The target is a DUF1330 domain-containing protein.

Target sequence: MPKGYVIITEDIKDPAGMAEYAKAAGPTMGGATILAVDQKAEVVEGTWHGTQTVVLEFPSVEAAREWYFSDAYQAAAKIRQSVADCNGVILSGFSS

Starting antibody Fv, numbered sequentially along each chain: VH: EVQLLESGGGLVQPGGSLRLSCAASGFTLSGDATNWVRQAPGKGLEWVSSILPSGRTTYYADSVKGRFTISRDNSKNTLYLQMNSLRAEDTAVYYCAGYAASSFEAVWGQGTTVTVSS VL: DIQMTQSPSSLSASVGDRVTITCRSSQRNSLLINWYQQKPGKAPKLLIFVINFLESGVPSRFRGSGSETDFTLTISGLQPEDSATYYCQQSRYGILTFGGGTKVEIK

Predicted complex (target, then binder):
């Protein structure tokens, strides 16, 4: 089963508010592995949105979708969206 | 107030079956992943099983895989654990654990005791 | 397979002391480390999640820290009500792994 990935870029407007987001999101994250939370990504081509890039890995795309659209994560996501301008994507790893 | 309440524990012989229930009040179970965690007498915590919000994705510890089935009835806001082919090492207090999205709050039940003995 | 090695298995300390409990993962971690408190006859209570965030209502004397494979729970200014067993826990791909526990007793 291919892994699922979530990549979120965050143009953080309120750093203190991001801490509140982290508190709300943390309890929802048990299905993931956090691969990166990087505030100093090096842009090697083109332009890159945001000052922070988050990369999450899930056992499957369905697990990633279940997390992202869950009531618990969406409550946390409203906080994130109120304190940062964000882009996000769910993508699939390779098929077996 | 948000609460989880387990029930259905009891004494059962090896090879027997039990169905545990966990009723949620004050929040919706399907809002997040929900877990069963057990604790054998005098021992530490051991994760047993998880069910994701859709109810279609489930995970099991290797020690119970093939014998236990986690499920949820959303109309009753209740989590279940069907335990078959019970063994002496399944003797434990069984807790359900969830997360109340509306209050950003981890929730644990008080546990129900399962004893597997001849 | 991830193992969580927790030490010490027990400790005894006086009110006001600073207490440190350690937890080591057998594999490099992804930040999903939680800490729980359990009193005799009671359900576990979440104290800390994602290494260092306090759950609502948890006193600020509790602090989590660590990185990669080594994580700590520190209680600064131990109180009588902190007498309990403490567990670390890691989540990865929906699998939860608990440490063996540390029983904290008040002298």
């Amino acid at each position: 089963m291919p892994k699922g990935y979530v990549i979120i870029t965050e143009d953080i407007k309120d750093p203190a508010g991001m801490a509140e987001y982290a508190k709300a999101a943390g309890p929802t994250m048990g299905g993931a592995t956090i691969l990166a939370v990087d505030q100093k990504a090096e842009v090697v081509e083109g332009t890159w949105h945001g000052t922070q890039t988050v990369v999450l890995e899930f056992p499957s795309v369905e697990a990633a979708r279940e997390w992202y659209f869950s009531d618990a994560y969406q409550a946390a996501a409203k906080i994130r969206q109120s304190v940062a301008d964000c882009n996000g994507v769910i993508l699939s790893g390779f098929s077996s | 107030e948000v609460q989880l309440l387990e029930s259905g524990g009891g004494l059962v012989q090896p090879g027997g079956s039990l169905r545990l229930s966990c009723a949620a009040s004050g929040f919706t179970l399907s809002g997040d992943a929900t877990n069963w965690v057990r604790q054998a007498p005098g021992k530490g915590l051991e994760w047993v099983s998880s069910i994701l919000p859709s109810g279609r994705t489930t995970y099991y510890a290797d020690s119970v895989k093939g014998r236990f089935t986690i499920s949820r009835d959303n109309s009753k806001n209740t989590l279940y654990l069907q335990m078959n082919s019970l063994r002496a090492e399944d003797t434990a207090v069984y807790y359900c654990a969830g997360y109340a999205a509306s209050s950003f709050e981890a929730v644990w039940g008080q546990g129900t005791t399962v004893t597997v003995s001849s | 397979d991830i193992q969580m090695t927790q030490s010490p298995s027990s400790l005894s300390a006086s009110v006001g002391d600073r207490v440190t409990i350690t937890c080591r993962s057998s594999q490099r971690n992804s930040l999903l480390i939680n800490w729980y408190q359990q009193k005799p006859g009671k359900a576990p209570k979440l104290l800390i999640f994602v290494i260092n965030f306090l759950e609502s209502g948890v006193p600020s004397r509790f602090r989590g820290s660590g990185s990669e494979t080594d994580f700590t729970l520190t209680i600064s200014g131990l109180q009588p009500e902190d007498s309990a067993t403490y567990y670390c826990q890691q989540s990865r791909y929906g699998i939860l792994t608990f440490g063996g526990g540390t029983k904290v007793e008040i002298k």

Every structure and binding outcome here comes from computation rather than experiment.

## Variant 1

Problem: Say we mutate heavy leucine 52 to glycine and light valine 50 to alanine. Gain, loss, or no real change?

Solution: A predicted gain, making this the current lead. Heavy 52 gives up packing against target Ala63 and Glu66, and light 50 leaves target Gly26. However, heavy Pro53 reaches target Ser70, while heavy Ser54 and Gly55 gain contact with Glu66. Removing bulk may let CDR-H2 settle closer.

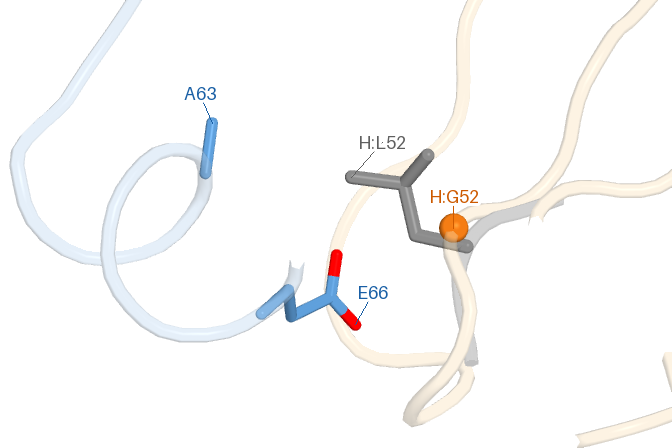
Heavy leucine 52 (gray) to glycine (orange), with target Ala63 and Glu66 (blue). The close-ups each come from a single predicted structure, whose polar contacts are dashed; only those that persist from model to model count as bonds in the text.

## Variant 2

Problem: Would you keep or drop heavy threonine 57 to isoleucine, heavy tyrosine 59 to leucine and light tyrosine 93 to phenylalanine?

Solution: Keep them; predicted binding improves, giving a new lead. Light Phe93 in CDR-L3 trades a hydrogen bond to target Glu57 for packing on Ala32 and Phe58 and a backbone bond to Gly30. Heavy Ile57 still covers target Glu62, Ala63 and Glu66, without threonine's hydrogen bond. Heavy 59 leaves target Pro59. Nonpolar packing may outweigh the lost bonds.

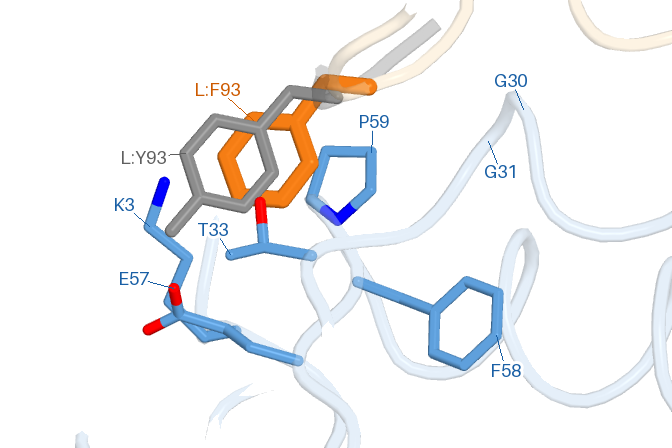
Light tyrosine 93 to phenylalanine, with target Gly30, Glu57, Phe58 and Pro59.

## Variant 3

Problem: Should I worry about heavy glycine 31 to serine, light alanine 50 to leucine and light glycine 94 to asparagine?

Solution: No, they are predicted to enhance binding, and all join the lead. Light Leu50 reaches target Ala22 and Gly26, which alanine misses. Light Asn94 adds a hydrogen bond to target Gly31's backbone, and heavy Ser31 retains the backbone bond to target Ala72. The credit cannot be divided.

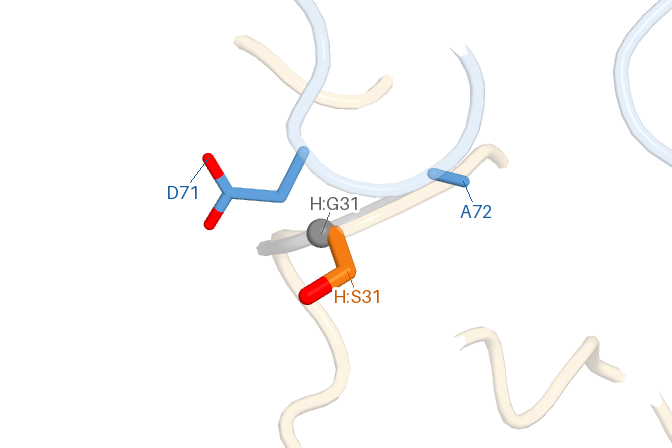
Heavy glycine 31 to serine, with target Asp71 and Ala72.

## Variant 4

Problem: Suppose we introduce heavy alanine 101 to aspartate and light phenylalanine 49 to aspartate. What happens to binding?

Solution: A large predicted loss. Light 49, a framework position, keeps target Pro27 but loses Lys23. Heavy 101 still meets target Ala72. Both mutations put charge against nonpolar residues, probably shedding water without compensation.

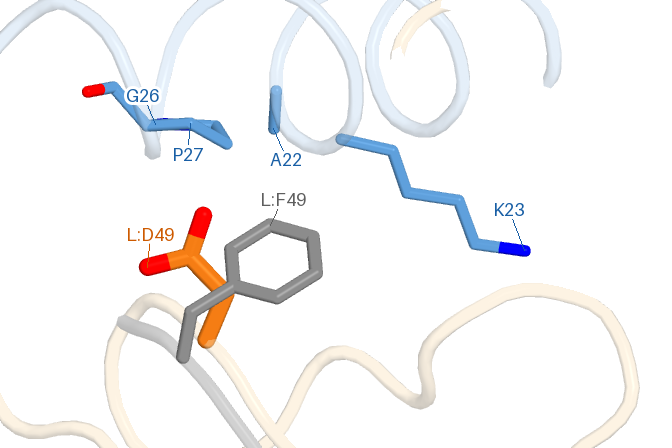
Light phenylalanine 49 to aspartate, with target Lys23 and Pro27.

## Variant 5

Problem: Keep or drop heavy glycine 55 to glutamate with heavy phenylalanine 104 to isoleucine?

Solution: Either way; predicted binding hardly shifts, so the current lead stands. Heavy 55 only grazes target Glu66 before and after. Heavy Ile104 rests on target Ala24 as phenylalanine does, suggesting that a ring is unnecessary.

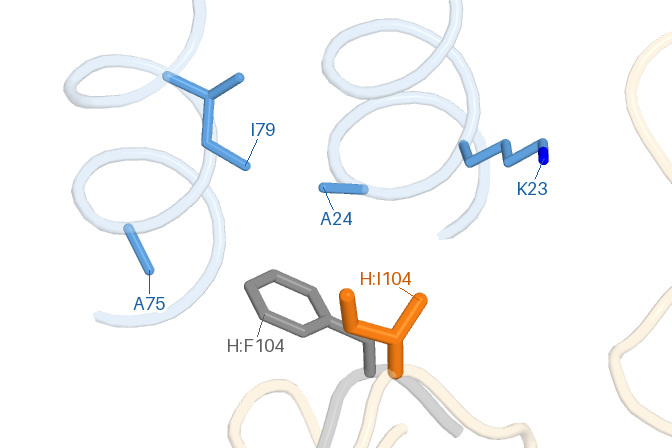
Heavy phenylalanine 104 to isoleucine, with target Lys23 and Ala24.

## Variant 6

Problem: Might light phenylalanine 53 to leucine and light phenylalanine 93 to leucine harm binding?

Solution: Yes, it is predicted to worsen sharply. Light Leu53 holds target Lys23 but loses Ala22. Light Leu93 keeps target Phe58 and Pro59 but loses Lys3, Ala32, Glu57 and the Gly30 bond. Leucine is hydrophobic too, but apparently lacks a ring's reach.

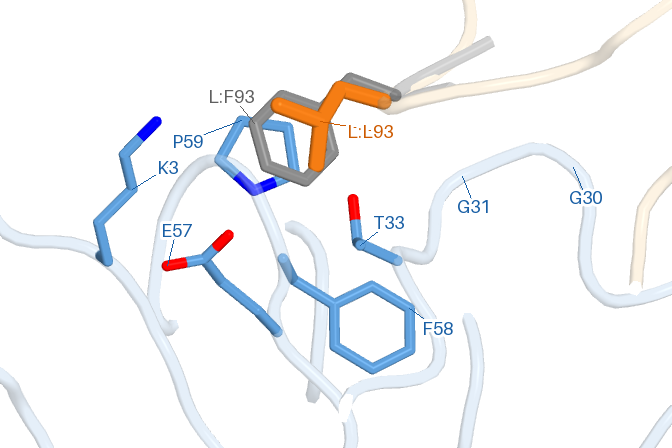
Light phenylalanine 93 to leucine, with target Lys3, Glu57, Phe58 and Pro59.

## Variant 7

Problem: Say we engineer heavy isoleucine 57 to histidine, heavy phenylalanine 104 to methionine and light phenylalanine 93 to leucine. Gain, loss, or neither?

Solution: A large computed loss. Light Leu93 again touches only target Phe58 and Pro59. Heavy His57 keeps target Ala63 but loses Glu62 and Glu66, while heavy Met104 adds target Lys23. The shrunken contacts at light 93 and heavy 57 are the likelier causes.

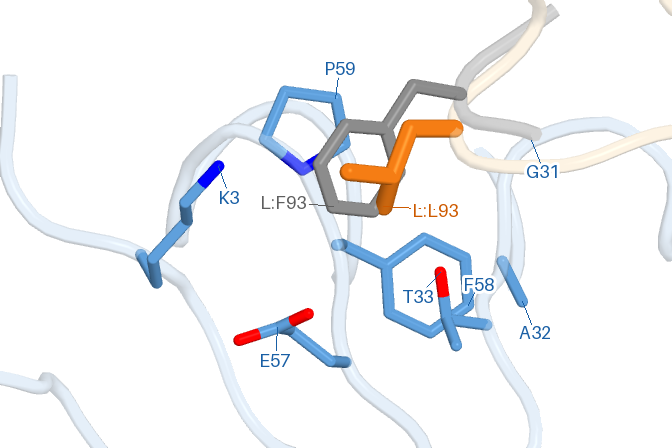
Light phenylalanine 93 to leucine, with target Ala32, Phe58 and Pro59.

## Variant 8

Problem: Would you keep heavy serine 54 to alanine, heavy phenylalanine 104 to alanine and light phenylalanine 53 to proline?

Solution: Drop them; predicted binding suffers badly. Heavy Ala54, lacking a hydroxyl, still touches target Glu66 but makes no hydrogen bonds to it. Heavy 104 and light 53 let go of the target helix at Ala22, Lys23 and Ala24. Any of these losses could matter.

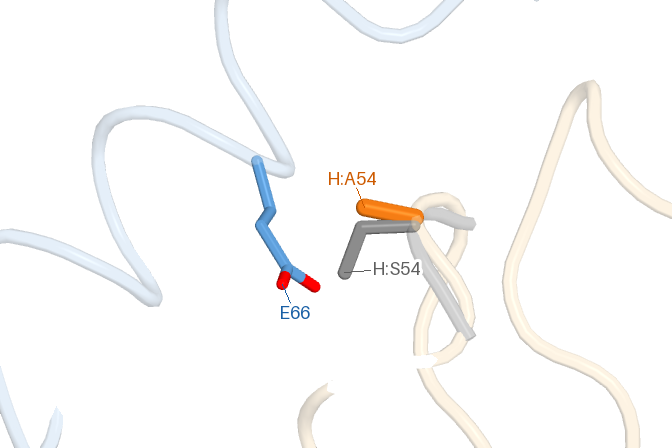
Heavy serine 54 to alanine, with target Glu66.

## Variant 9

Problem: Is there cause for concern in heavy serine 31 to asparagine with light phenylalanine 93 to tyrosine?

Solution: Yes, binding is predicted to worsen. Light Tyr93 regains the hydrogen bond to target Glu57 but loses Lys3. Heavy Asn31 keeps its bond to target Ala72 and adds contact with Asp71. These contacts do not clearly explain the decline.

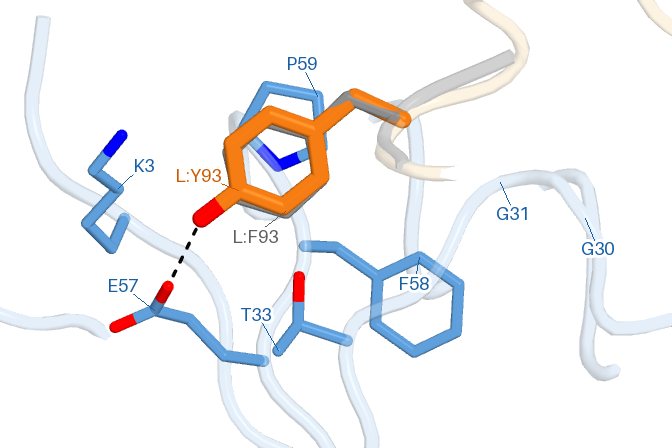
Light phenylalanine 93 to tyrosine, with target Lys3 and Glu57.

## Variant 10

Problem: Suppose we make heavy tyrosine 99 to valine and light phenylalanine 93 to aspartate. Which way does binding move?

Solution: Far down, by prediction. Heavy Val99 in CDR-H3 retains target Pro27 but loses Thr28, Ala72 and a hydrogen bond to Ala24's backbone. Light Asp93 gains a backbone bond to target Thr33, but forfeits the ring's packing and sits near Glu57, where like charges probably repel.

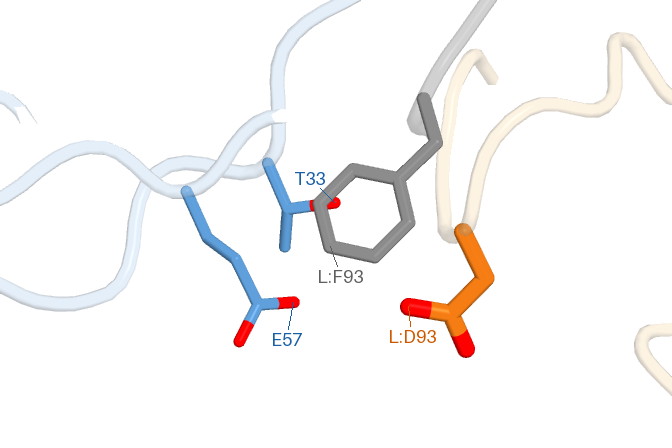
Light phenylalanine 93 to aspartate, with target Thr33 and Glu57 and the old binder overlaid on the new pose.

## Variant 11

Problem: Keep or drop heavy serine 54 to glutamine with light phenylalanine 93 to alanine?

Solution: Drop them; modelled binding falls steeply. Heavy Gln54 keeps the backbone bond to target Glu66 but loses the side-chain one. Light Ala93 packs only on target Pro59. New backbone bonds to target Ala32 and Glu66 apparently cannot compensate.

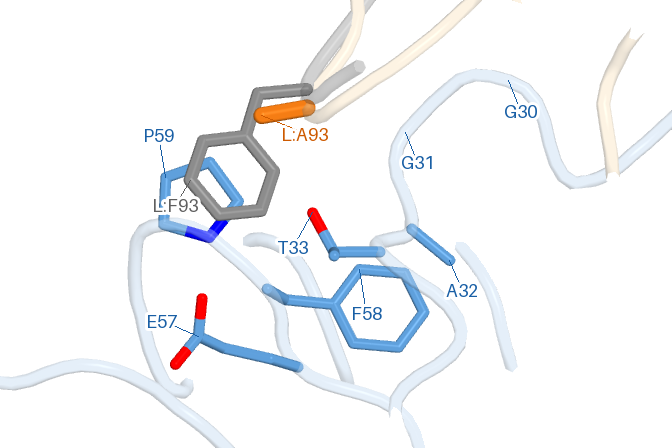
Light phenylalanine 93 to alanine, with target Gly30, Ala32 and Pro59.

## Variant 12

Problem: Should I worry about heavy serine 31 to asparagine, heavy aspartate 32 to asparagine and light phenylalanine 93 to tyrosine?

Solution: Yes, the predicted decline is large. Heavy Asn31 shifts its bonding from target Ala72 to Phe69 and Asp71, while heavy Asn32 bonds to Ala72's backbone instead of packing there. Light Tyr93 bonds to target Glu57 but loses Lys3 and Ala32. Only heavy Asn32 distinguishes this from variant 9, so it may add to the harm.

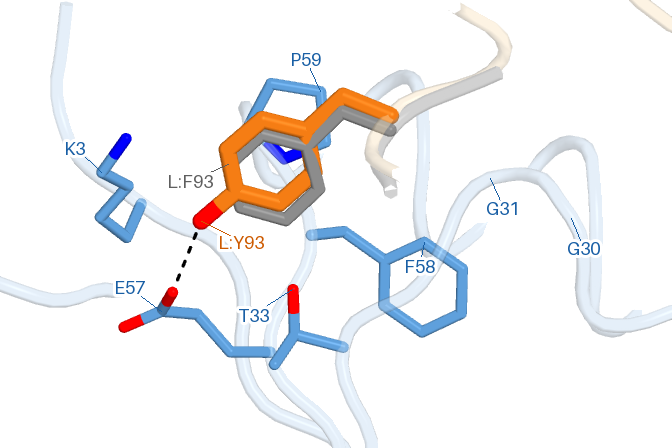
Light phenylalanine 93 to tyrosine, with target Glu57, Phe58 and Pro59.

## Variant 13

Problem: Say we engineer heavy serine 31 to arginine and light leucine 32 to arginine. Gain, loss, or no real change?

Solution: A large predicted loss, with no reliable binding arrangement to inspect. In the current lead, heavy Ser31 bonds to target Ala72, and light Leu32 lies against target Met29 and Ile34. A long, charged side chain plausibly suits that greasy patch poorly, though either mutation could be responsible.

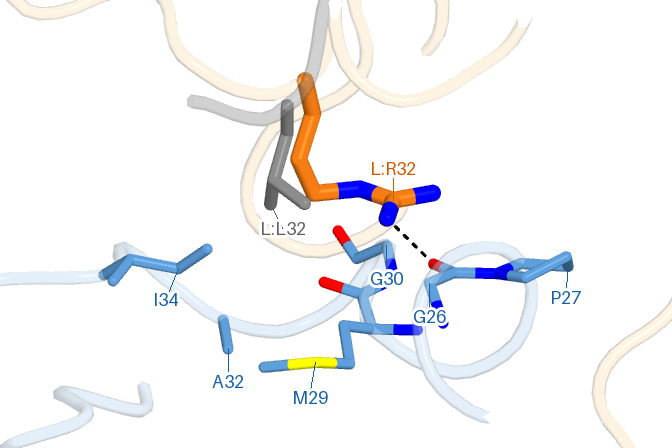
Light leucine 32 to arginine, with target Met29 and Ile34.

## Variant 14

Problem: Would you keep or drop heavy leucine 59 to tyrosine with heavy phenylalanine 104 to methionine?

Solution: Keep them; predicted binding improves, and this becomes the lead. Flexible heavy Met104 covers target Lys23 as well as Ala24. Heavy Tyr59 brushes target Pro59 and Ala63, where leucine has no lasting contact. The gain comes despite heavy Tyr99 losing its bond to Ala24, and suggests that methionine is not the trouble in variant 7.

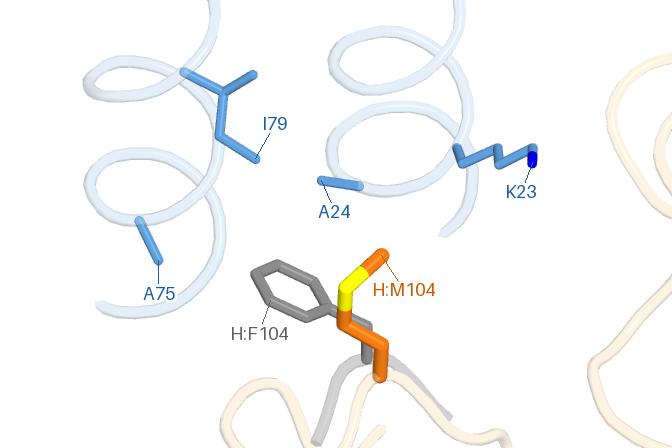
Heavy phenylalanine 104 to methionine, with target Lys23 and Ala24.

## Variant 15

Problem: Could heavy glycine 52 to phenylalanine and light leucine 50 to valine damage binding?

Solution: Yes, severely, by prediction. Heavy Phe52 packs on target Ala63 and Glu66, but heavy Pro53 and Ser54 lose their packing on Glu66, so the ring may prop the loop away. Light Val50 keeps target Gly26 but loses Ala22. A new salt bridge from light Arg92 to target Glu57 does not rescue the variant.

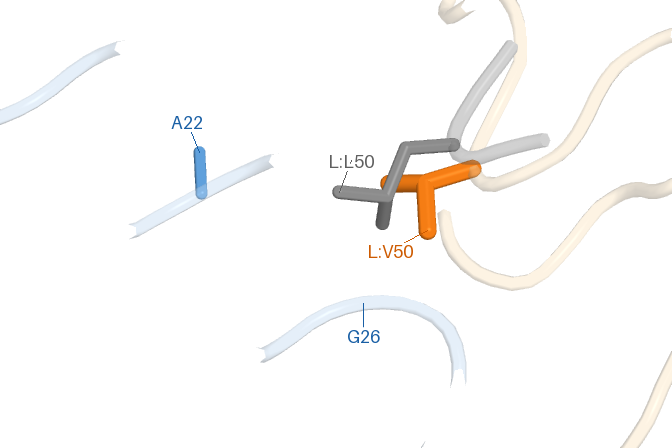
Light leucine 50 to valine, with target Ala22 and Gly26.

## What the target wants

Variant 14 is the best design, with a confidently modelled interface and far better predicted binding than the start.

Final sequence: VH: EVQLLESGGGLVQPGGSLRLSCAASGFTLSSDATNWVRQAPGKGLEWVSSIGPSGRITYYADSVKGRFTISRDNSKNTLYLQMNSLRAEDTAVYYCAGYAASSMEAVWGQGTTVTVSS VL: DIQMTQSPSSLSASVGDRVTITCRSSQRNSLLINWYQQKPGKAPKLLIFLINFLESGVPSRFRGSGSETDFTLTISGLQPEDSATYYCQQSRFNILTFGGGTKVEIK

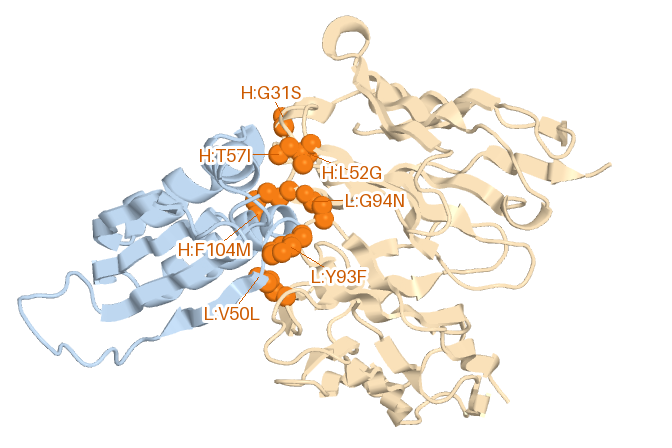
The final complex, with the target pale blue, the binder pale orange and side chains that differ from the start as orange spheres.

Because mutations come in groups, individual preferences are inferences. The predictions favor phenylalanine at light 93, spanning target Lys3, Ala32 and Glu57 to Pro59, with light Asn94 bonding to Gly30 and Gly31. They favor hydrophobic or aromatic cover from target Ala22 to Ile34, supplied by light Leu32, Phe49, Leu50 and Phe53 and heavy Tyr99 and Met104.

Around target Glu62 to Glu66, they favor glycine at heavy 52, a hydrogen-bonding serine at 54 and isoleucine at 57, alongside heavy Arg56's salt bridge to Glu62. At target Ala72, they favor keeping heavy Ser31, Asp32 and Ala101.

They disfavor bulk at heavy 52, new charges against nonpolar patches, shrinking the rings at light 49, 53 and 93 or heavy 99, and giving up broad packing for an extra hydrogen bond.